Substitutions in a minibinder against a DUF6265 protein

The target was a DUF6265 domain-containing protein from Burkholderiales, possibly a single domain of it. Its site comprised strands and adjoining loops that mixed charged and hydrophobic side chains.

Target sequence: MKLRTQLAAAALAIAAGSAYAAPLDQLSWLSGCWADTSGADAGSGEQWTTQAAGSMMGMSRTIRNGRLASYEFMHITINDDGKAVFHAQPSGQPGASFTAITLTATEVVFEDLQHDFPQRIIYRYEAPSTLKASIEGMRKGTLKRIDYPMRRTACADQVQTR

Starting binder, 90 residues: MDQAEIVLNAIIDYMEDLLKLPEETEDELEDYLYAFIPEEYLDDVEKLIDKFVGKKTKEDRKKVKKEMRKAFKKYEKEAKKKGKPPFYAR

Here is the predicted structure of the unmutated complex.
């Protein structure tokens, strides 16, 4: 009883301090470089900066048959309600924003129910090196889900220039 | 290369792959279409893919590829008028 009471008091002090941490500190597991494991060509994957000033910057691409099949620039911010917001920023197009409805040490779910597709963007982390990204939403009355499985990799492409 | 051109090239690659590996490619293409093509254009794109697979000569297939390029330029123009992206991200 005494040991559990002391650990509970210490846990409360730690939890109180953690309750004021920025939401993006819970997304530290997302930062770094991630290589596609679904069979796409080398160079496919995603990368994210660490958190700074309530922001994380990201980019993704898919290479298939020696060609760029898709790409996206993204960033995550914190809104006025203290929730993480995923901003999808396709080149040369208006963006779309998705608000976190779930945020844990291993999962984030961003949602916009008014978006045509996707309505959800999901990242699940399996330590130390697995990232399971997906998008999903209703299309023609059926839930559709697209998976982007990835593995942590070195950010080795830092030499490439113009 | 803008997003429309990238999506277009990927679809053309999928159409060529359907000629060789139809079962594996069909599922992958369906997922790609649902990820990137707005619902209002999906039917048109699927019809052009069917038309491509249905042609018997390389020359006739080349003409269908040209039709697909034309359609994508039209979609991009229409999306700009509406202030919307012509294709989904991710």
């Amino acid at each position: 009883m005494k040991l559990r009471t002391q650990l509970a008091a210490a846990a409360l002090a730690i939890a109180a301090g953690s309750a004021y941490a920025a939401p993006l500190d819970q997304l530290s597991w997302l930062s770094g470089c991630w290589a596609d494991t679904s069979g796409a060509d080398a160079g496919s994957g995603e990368q994210w900066t660490t958190q700074a000033a309530g922001s994380m910057m990201g980019m993704s691409r898919t290479i298939r048959n020696g060609r760029l099949a898709s790409y996206e620039f993204m960033h995550i911010t914190i809104n006025d309600d203290g929730k993480a917001v995923f901003h999808a920023q396709p080149s040369g197009q208006p963006g779309a924003s998705f608000t976190a409805i779930t945020l844990t040490a291993t999962e984030v779910v961003f949602e916009d129910l008014q978006h045509d597709f996707p309505q959800r963007i999901i990242y699940r982390y399996e330590a130390p090196s697995t990232l399971k990204a997906s998008i999903e939403g209703m299309r023609k009355g059926t839930l559709k889900r697209i998976d982007y499985p990835m593995r942590r990799t070195a950010c080795a492409d830092q030499v490439q220039t113009r | 290369m803008d997003q429309a051109e990238i999506v277009l090239n990927a679809i053309i690659d999928y159409m060529e792959d359907l000629l060789k590996l139809p079962e594996e490619t069909e599922d992958e293409l369906e997922d790609y279409l649902y990820a990137f093509i707005p619902e209002e254009y999906l039917d048109d794109v699927e019809k052009l893919i069917d038309k491509f697979v249905g042609k018997k000569t390389k020359e006739d297939r080349k003409k269908v590829k040209k039709e697909m390029r034309k359609a994508f330029k039209k979609y991009e123009k229409e999306a700009k008028k509406k202030g919307k992206p012509p294709f989904y991200a991710r």

All structures and binding effects described here were computed, not measured. Each round was built on the current lead, the best design so far, and its substitutions were kept only if predicted binding improved. Substitutions always refer to the binder.

Round 1 tried I6A/L42Y/R90Y. Ile6 in helix 1 had packed against target Leu68, Ala69 and Tyr71, while Leu42 in helix 3 grazed target Arg139 and Lys140. Arg90, ending the tail, formed salt bridges with target Glu46 and Glu72 and a hydrogen bond with Tyr123. The substitutions were predicted to reduce binding. No reliable pose emerged, though lost packing and charge pairing were plausible causes.

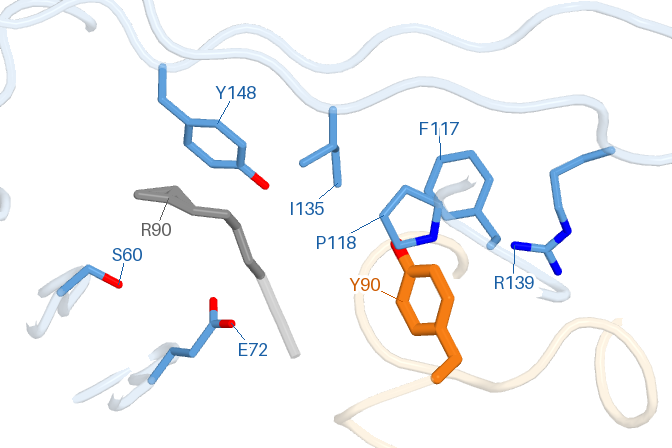
R90Y overlaid on the earlier pose near target Glu72 and Ile135, with the old side chain gray, the new one orange and target residues blue. In every panel, a dashed line is a polar contact in that particular model; the description keeps to bonds found in a majority of the models.

Round 2 tested Y34W/L42W/R90H, changing Leu42 and Arg90 alongside Tyr34, which lay in helix 2 against target Arg139 and Lys144. Set against the current lead, its predicted binding was inferior. The pose was uncertain, but the shorter, mostly neutral histidine may have been a poor partner for the target's glutamates.

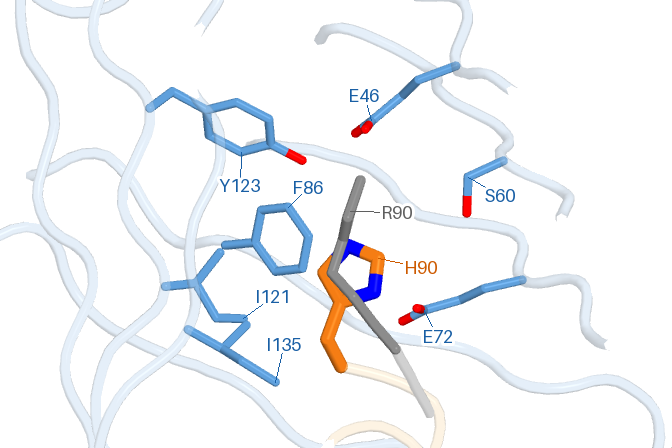
R90H near target Glu46, Glu72 and Tyr123.

Round 3 introduced K73E in helix 4, where Lys73 had no lasting target contact. This variant was predicted to bind more tightly and became the current lead. Glu73 also stayed clear of the target, so contacts did not explain the gain.

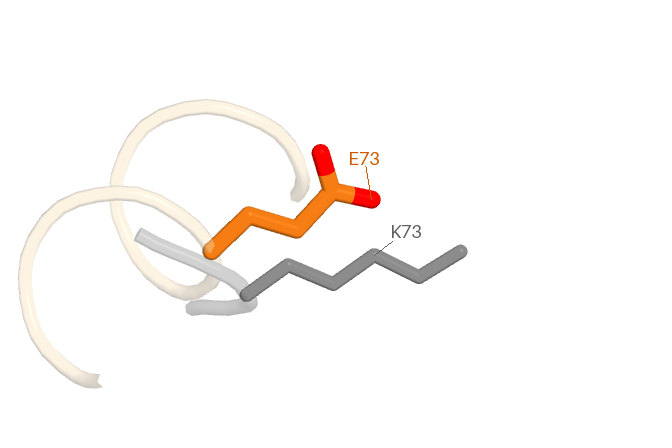
K73E, with no target residue near enough to draw.

Round 4 made A89K in the tail, where Ala89 rested on target Pro90. It rendered the binder far less potent in the prediction. No dependable pose remained, and a long, charged side chain may have been hard to fit there.

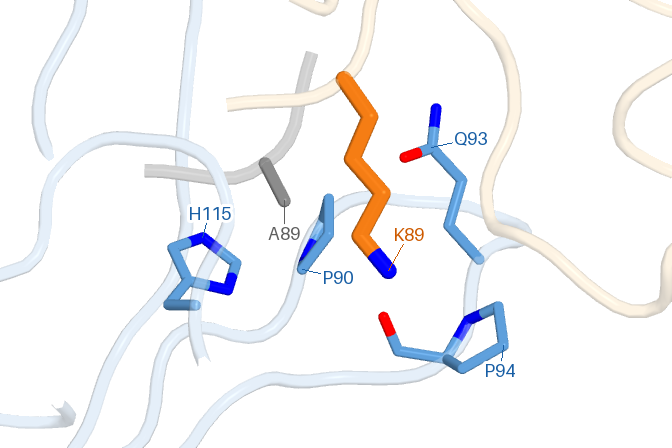
A89K overlaid on the earlier pose near target Pro90 and His115.

Round 5 combined Y14F/D31N/A89L. Tyr14 in helix 1 had leaned on target Arg64, Asp31 in helix 2 on target Ile146, and Ala89 on target Pro90. Predicted binding greatly underperformed the current lead. The pose was unresolved, and bulk at position 89 was only one suspect.

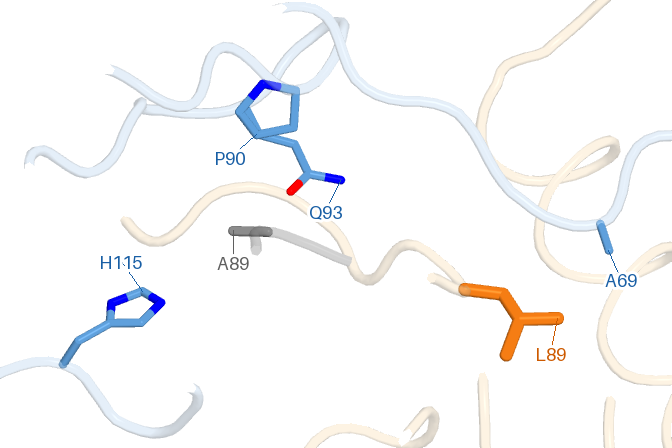
A89L overlaid on the earlier pose near target Pro90 and Gln93.

Round 6 tried Y14G/Y34R/Y88G, replacing the tyrosines against target Arg64 and Arg139 and a tail tyrosine that brushed target Gln93. The modelled association was strongly disfavored, with no trustworthy pose. Glycine may have loosened helix 1, and Arg34 may have repelled the target's nearby positive charges.

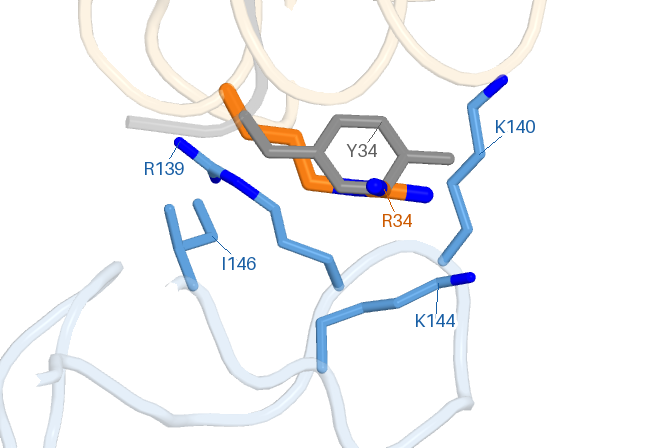
Y34R overlaid on the earlier pose near target Arg139, Lys140 and Lys144.

Round 7 tested E39H in helix 3, where Glu39 hydrogen-bonded to the backbone of target Lys140. The substitution sharply reduced predicted binding. Its pose was unreliable, but the loss suggested that a carboxylate suited this basic loop.

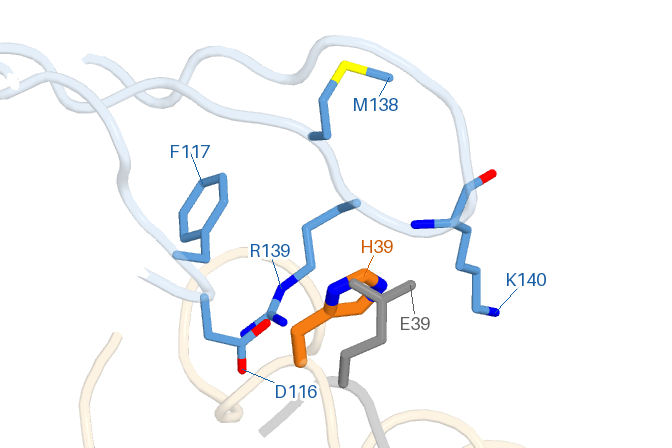
E39H overlaid on the earlier pose near target Asp116, Arg139 and Lys140.

Round 8 brought N9S/F87M/Y88W. Asn9 in helix 1 had skimmed target Arg67, while in the tail Phe87 made a backbone hydrogen bond to target Gln93, which Tyr88 brushed. Against the current lead, computed binding was far inferior. Without a firm pose, the cause remained unclear.

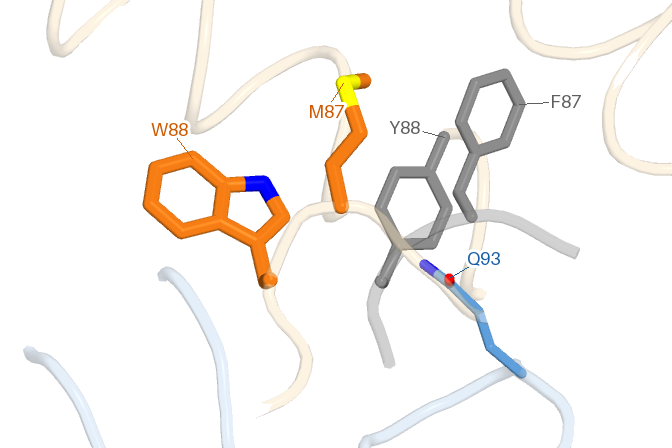
Y88W and F87M near target Gln93.

Round 9 tried Q3Y/Y34F/A89I. Gln3 in helix 1 had lightly touched target Tyr71 and Gln93, Tyr34 lay on target Arg139 and Lys144, and Ala89 on target Pro90. The variant was expected to bind much less tightly. No pose was convincing, though enlarging position 89 had again accompanied a large loss.

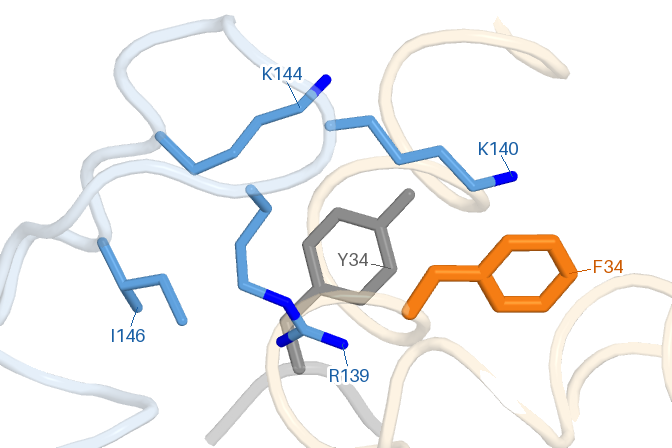
Y34F near target Arg139 and Lys144.

Round 10 made Y88N, replacing the ring that brushed target Gln93. It left the binder far less potent in the model, with no settled pose. So faint an original contact did not explain the loss.

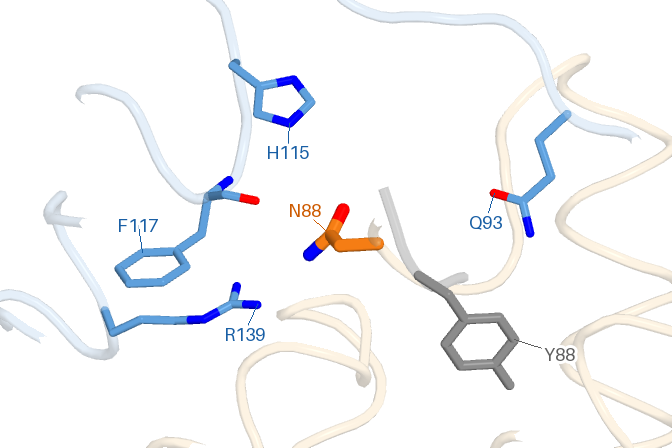
Y88N overlaid on the earlier pose near target Gln93, His115 and Phe117.

Round 11 tested Q3Y alone, at the glutamine that grazed target Tyr71 and Gln93. Its predicted binding outperformed the current lead, and it was kept. Tyr3 packed against target Tyr71 and hydrogen-bonded to its backbone, apparently outweighing the loss of binder Phe87's bond to target Gln93. Round 9's loss therefore probably came from Y34F, A89I or both.

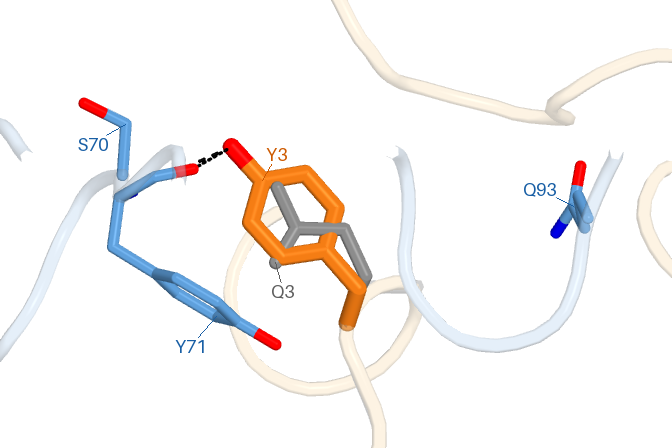
Q3Y near target Ser70, Tyr71 and Gln93.

Round 12 combined L33I/F36H/A89G. In helix 2, Leu33 had skimmed target Arg139 and Phe36 rested on target Ser70, while Ala89 no longer held a consistent contact. The modelled association was favored, and all three were carried forward. Ile33 still skimmed target Arg139, His36 only grazed target Ser70, and Gly89 brushed target Tyr71 and Glu72. Binder Tyr88 now packed on target His115 and Asp116 and hydrogen-bonded to the latter, while Arg90 lost its salt bridge to target Glu72. Glycine may have let the tail resettle, but its effect was not isolated.

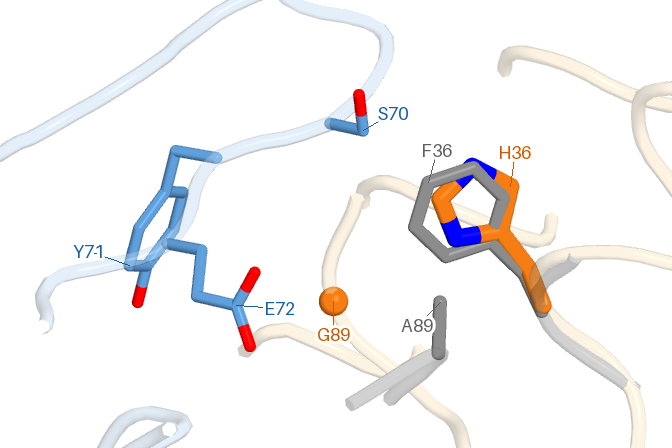
A89G and F36H near target Ser70, Tyr71 and Glu72, with the old binder overlaid on the new pose.

Round 13 tried Y14L/K66E/P85A. Tyr14 had packed on and hydrogen-bonded to target Arg64, Lys66 in helix 4 had no stable contact, and Pro85 in the tail lay on target Gln93. The substitutions boosted predicted binding and joined the current lead. Leu14 retained only the packing, Glu66 stayed clear, and Ala85 grazed target Pro90, Gln93 and Pro94. Binder Tyr88 gained packing on target Phe117, which may have helped, though no single substitution could be credited.

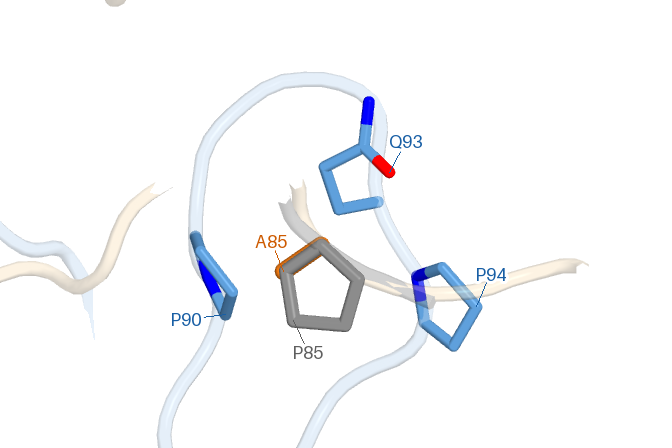
P85A near target Pro90, Gln93 and Pro94.

Round 14 tested A10V/L14F/R90K. Ala10 in helix 1 had sat on target Ala69 and Leu14 on target Arg64, while Arg90 paired with target Glu46, hydrogen-bonded to Tyr123 and packed on Tyr148. Predicted binding was inferior to the current lead's. Val10 also reached target Arg67, and Phe14 stayed on target Arg64. Lys90 kept the salt bridge and gained a backbone hydrogen bond to target Tyr148 but lost the one to Tyr123, hinting that charge alone could not replace arginine's broad, hydrogen-bonding tip.

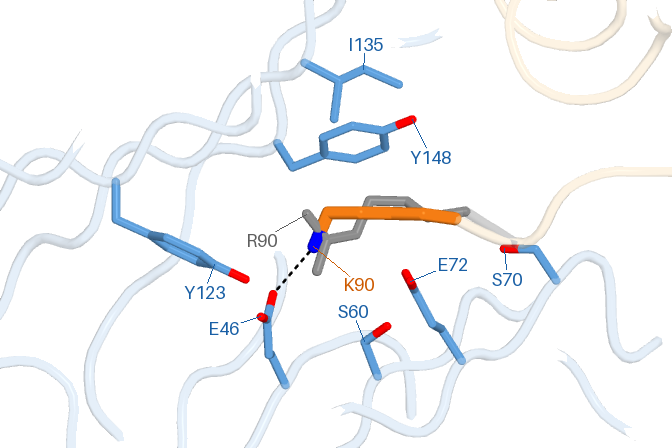
R90K near target Glu46, Tyr123 and Tyr148.

Round 15 made Y3A, replacing the ring packed on target Ser70 and Tyr71. The variant was predicted to bind less tightly. Ala3 only grazed target Ser91 and Gln93, and binder Tyr88 left target Phe117. Together with round 11, this suggested that the ring's packing mattered.

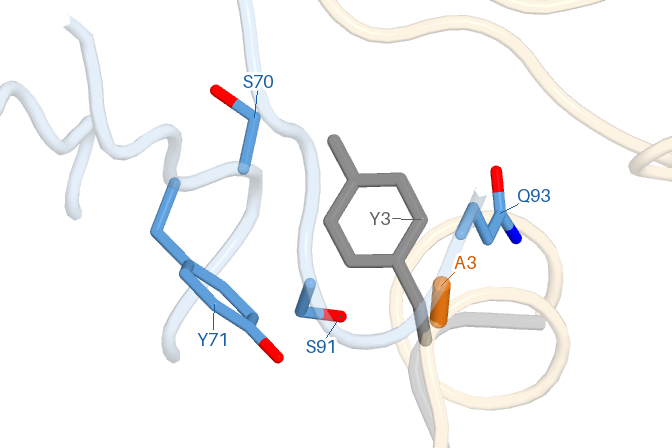
Y3A near target Ser70, Tyr71 and Gln93.

Round 16 combined E28K/Y32K/R90Y. In helix 2, Glu28 had formed a salt bridge with target Arg64, and Tyr32 a hydrogen bond to the backbone of target Ala69. Arg90 paired with target Glu46. The substitutions rendered the binder far less potent by prediction. Lys28 lost contact, Lys32 shifted to target Ser38 and Ile146, and Tyr90 settled among target Phe98, His115 and Pro118. Binder Leu14, Glu30 and Tyr34 also lost contacts, so the new packing apparently could not offset the broken salt bridges and wider rearrangement.

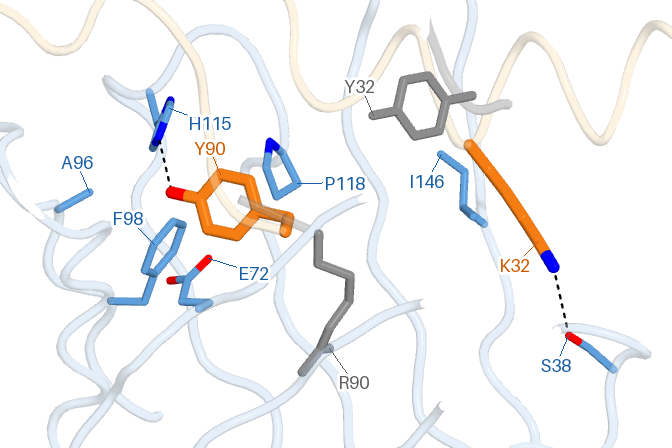
R90Y and Y32K near target Ser38, Phe98, His115 and Ile146.

Round 17 tried I6L/L42M/K84D. Ile6 had packed on target Leu68, Ala69 and Tyr71, Leu42 now lay on target Arg139, and Lys84 in the tail skimmed target Gln93 and Pro94. Computed binding fell far short of the current lead, with no credible pose. The fit may have depended on isoleucine's shape, though this was not tested alone.

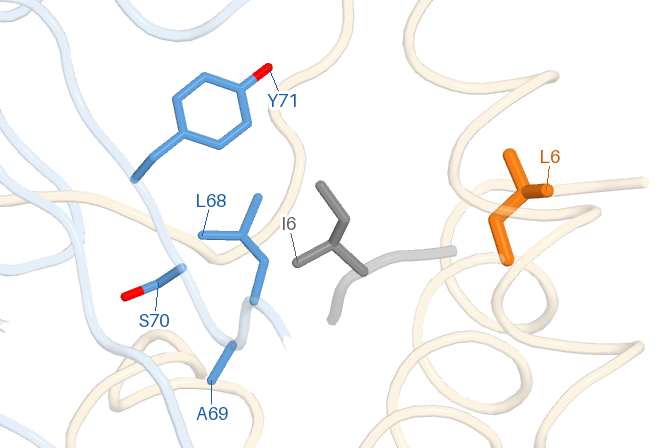
I6L overlaid on the earlier pose near target Leu68, Ala69 and Tyr71.

Round 18 tested A35Y/P38R/P86Y. Ala35 in helix 2 had lightly touched target Phe117, Ile135, Ile146 and Tyr148, Pro38 in the following loop grazed target Asp116 and Arg139, and Pro86 in the tail rested on target Gln93. The predicted association was strongly disfavored. The pose was undetermined, but crowding at position 35 or lost proline rigidity could have contributed.

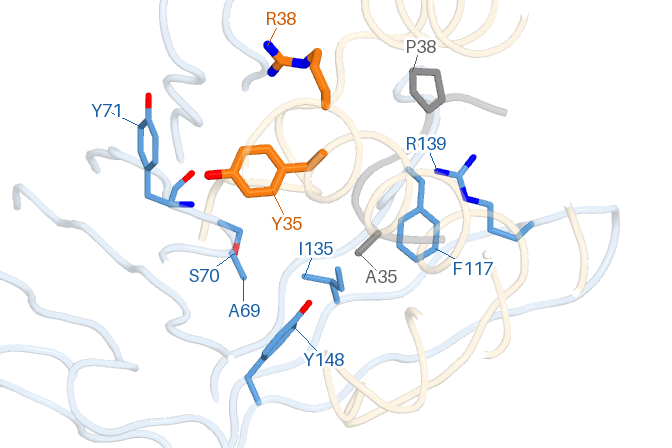
A35Y and P38R overlaid on the earlier pose near target Phe117, Ile135 and Arg139.

The best design was the lead from round 13, carrying Q3Y/Y14L/L33I/F36H/K66E/K73E/P85A/A89G. It was predicted to bind far better than the start, with a confidently modelled interface.

Final sequence: MDYAEIVLNAIIDLMEDLLKLPEETEDELEDYIYAHIPEEYLDDVEKLIDKFVGKKTKEDRKKVKEEMRKAFEKYEKEAKKKGKAPFYGR

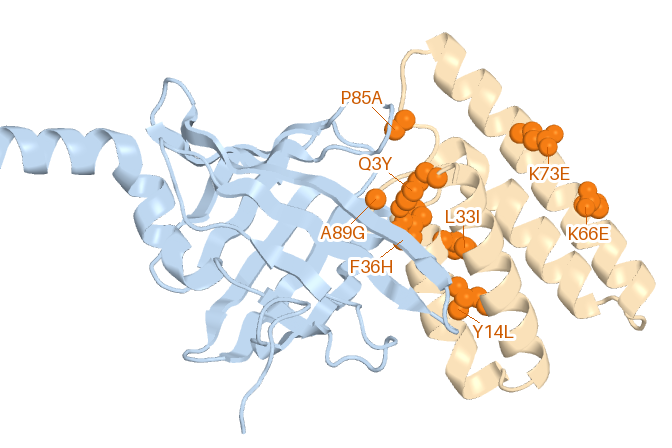
The final complex, with the target pale blue, the binder pale orange and side chains that differ from the start as orange spheres.

The predictions favored a binder that covered the target strand from Leu68 to Tyr71 with Tyr3, Ile6, Ala10 and Tyr32, and met its basic patches with acids. Binder Asp13 paired with target Arg67, Asp17 and Glu28 with target Arg64, Glu30 and Asp31 with target Lys144, Glu39 with target Arg139, and Asp43 and Glu46 with target Lys140. Binder Leu14 packed on target Arg64, and Tyr34 and Leu42 on target Arg139. In the tail, the favored pattern was Tyr88 against target Asp116 and Phe117, a tiny residue at 89, and Arg90 reaching target Glu46 and Tyr123.

Single substitutions gave the clearest guidance: keep tyrosine at 3 and 88 and glutamate at 39 and 73, and avoid lysine at 89. The predictions also discouraged other bulky residues at 89 and replacing Ile6, Tyr34 or Arg90, although that evidence came only from combined substitutions.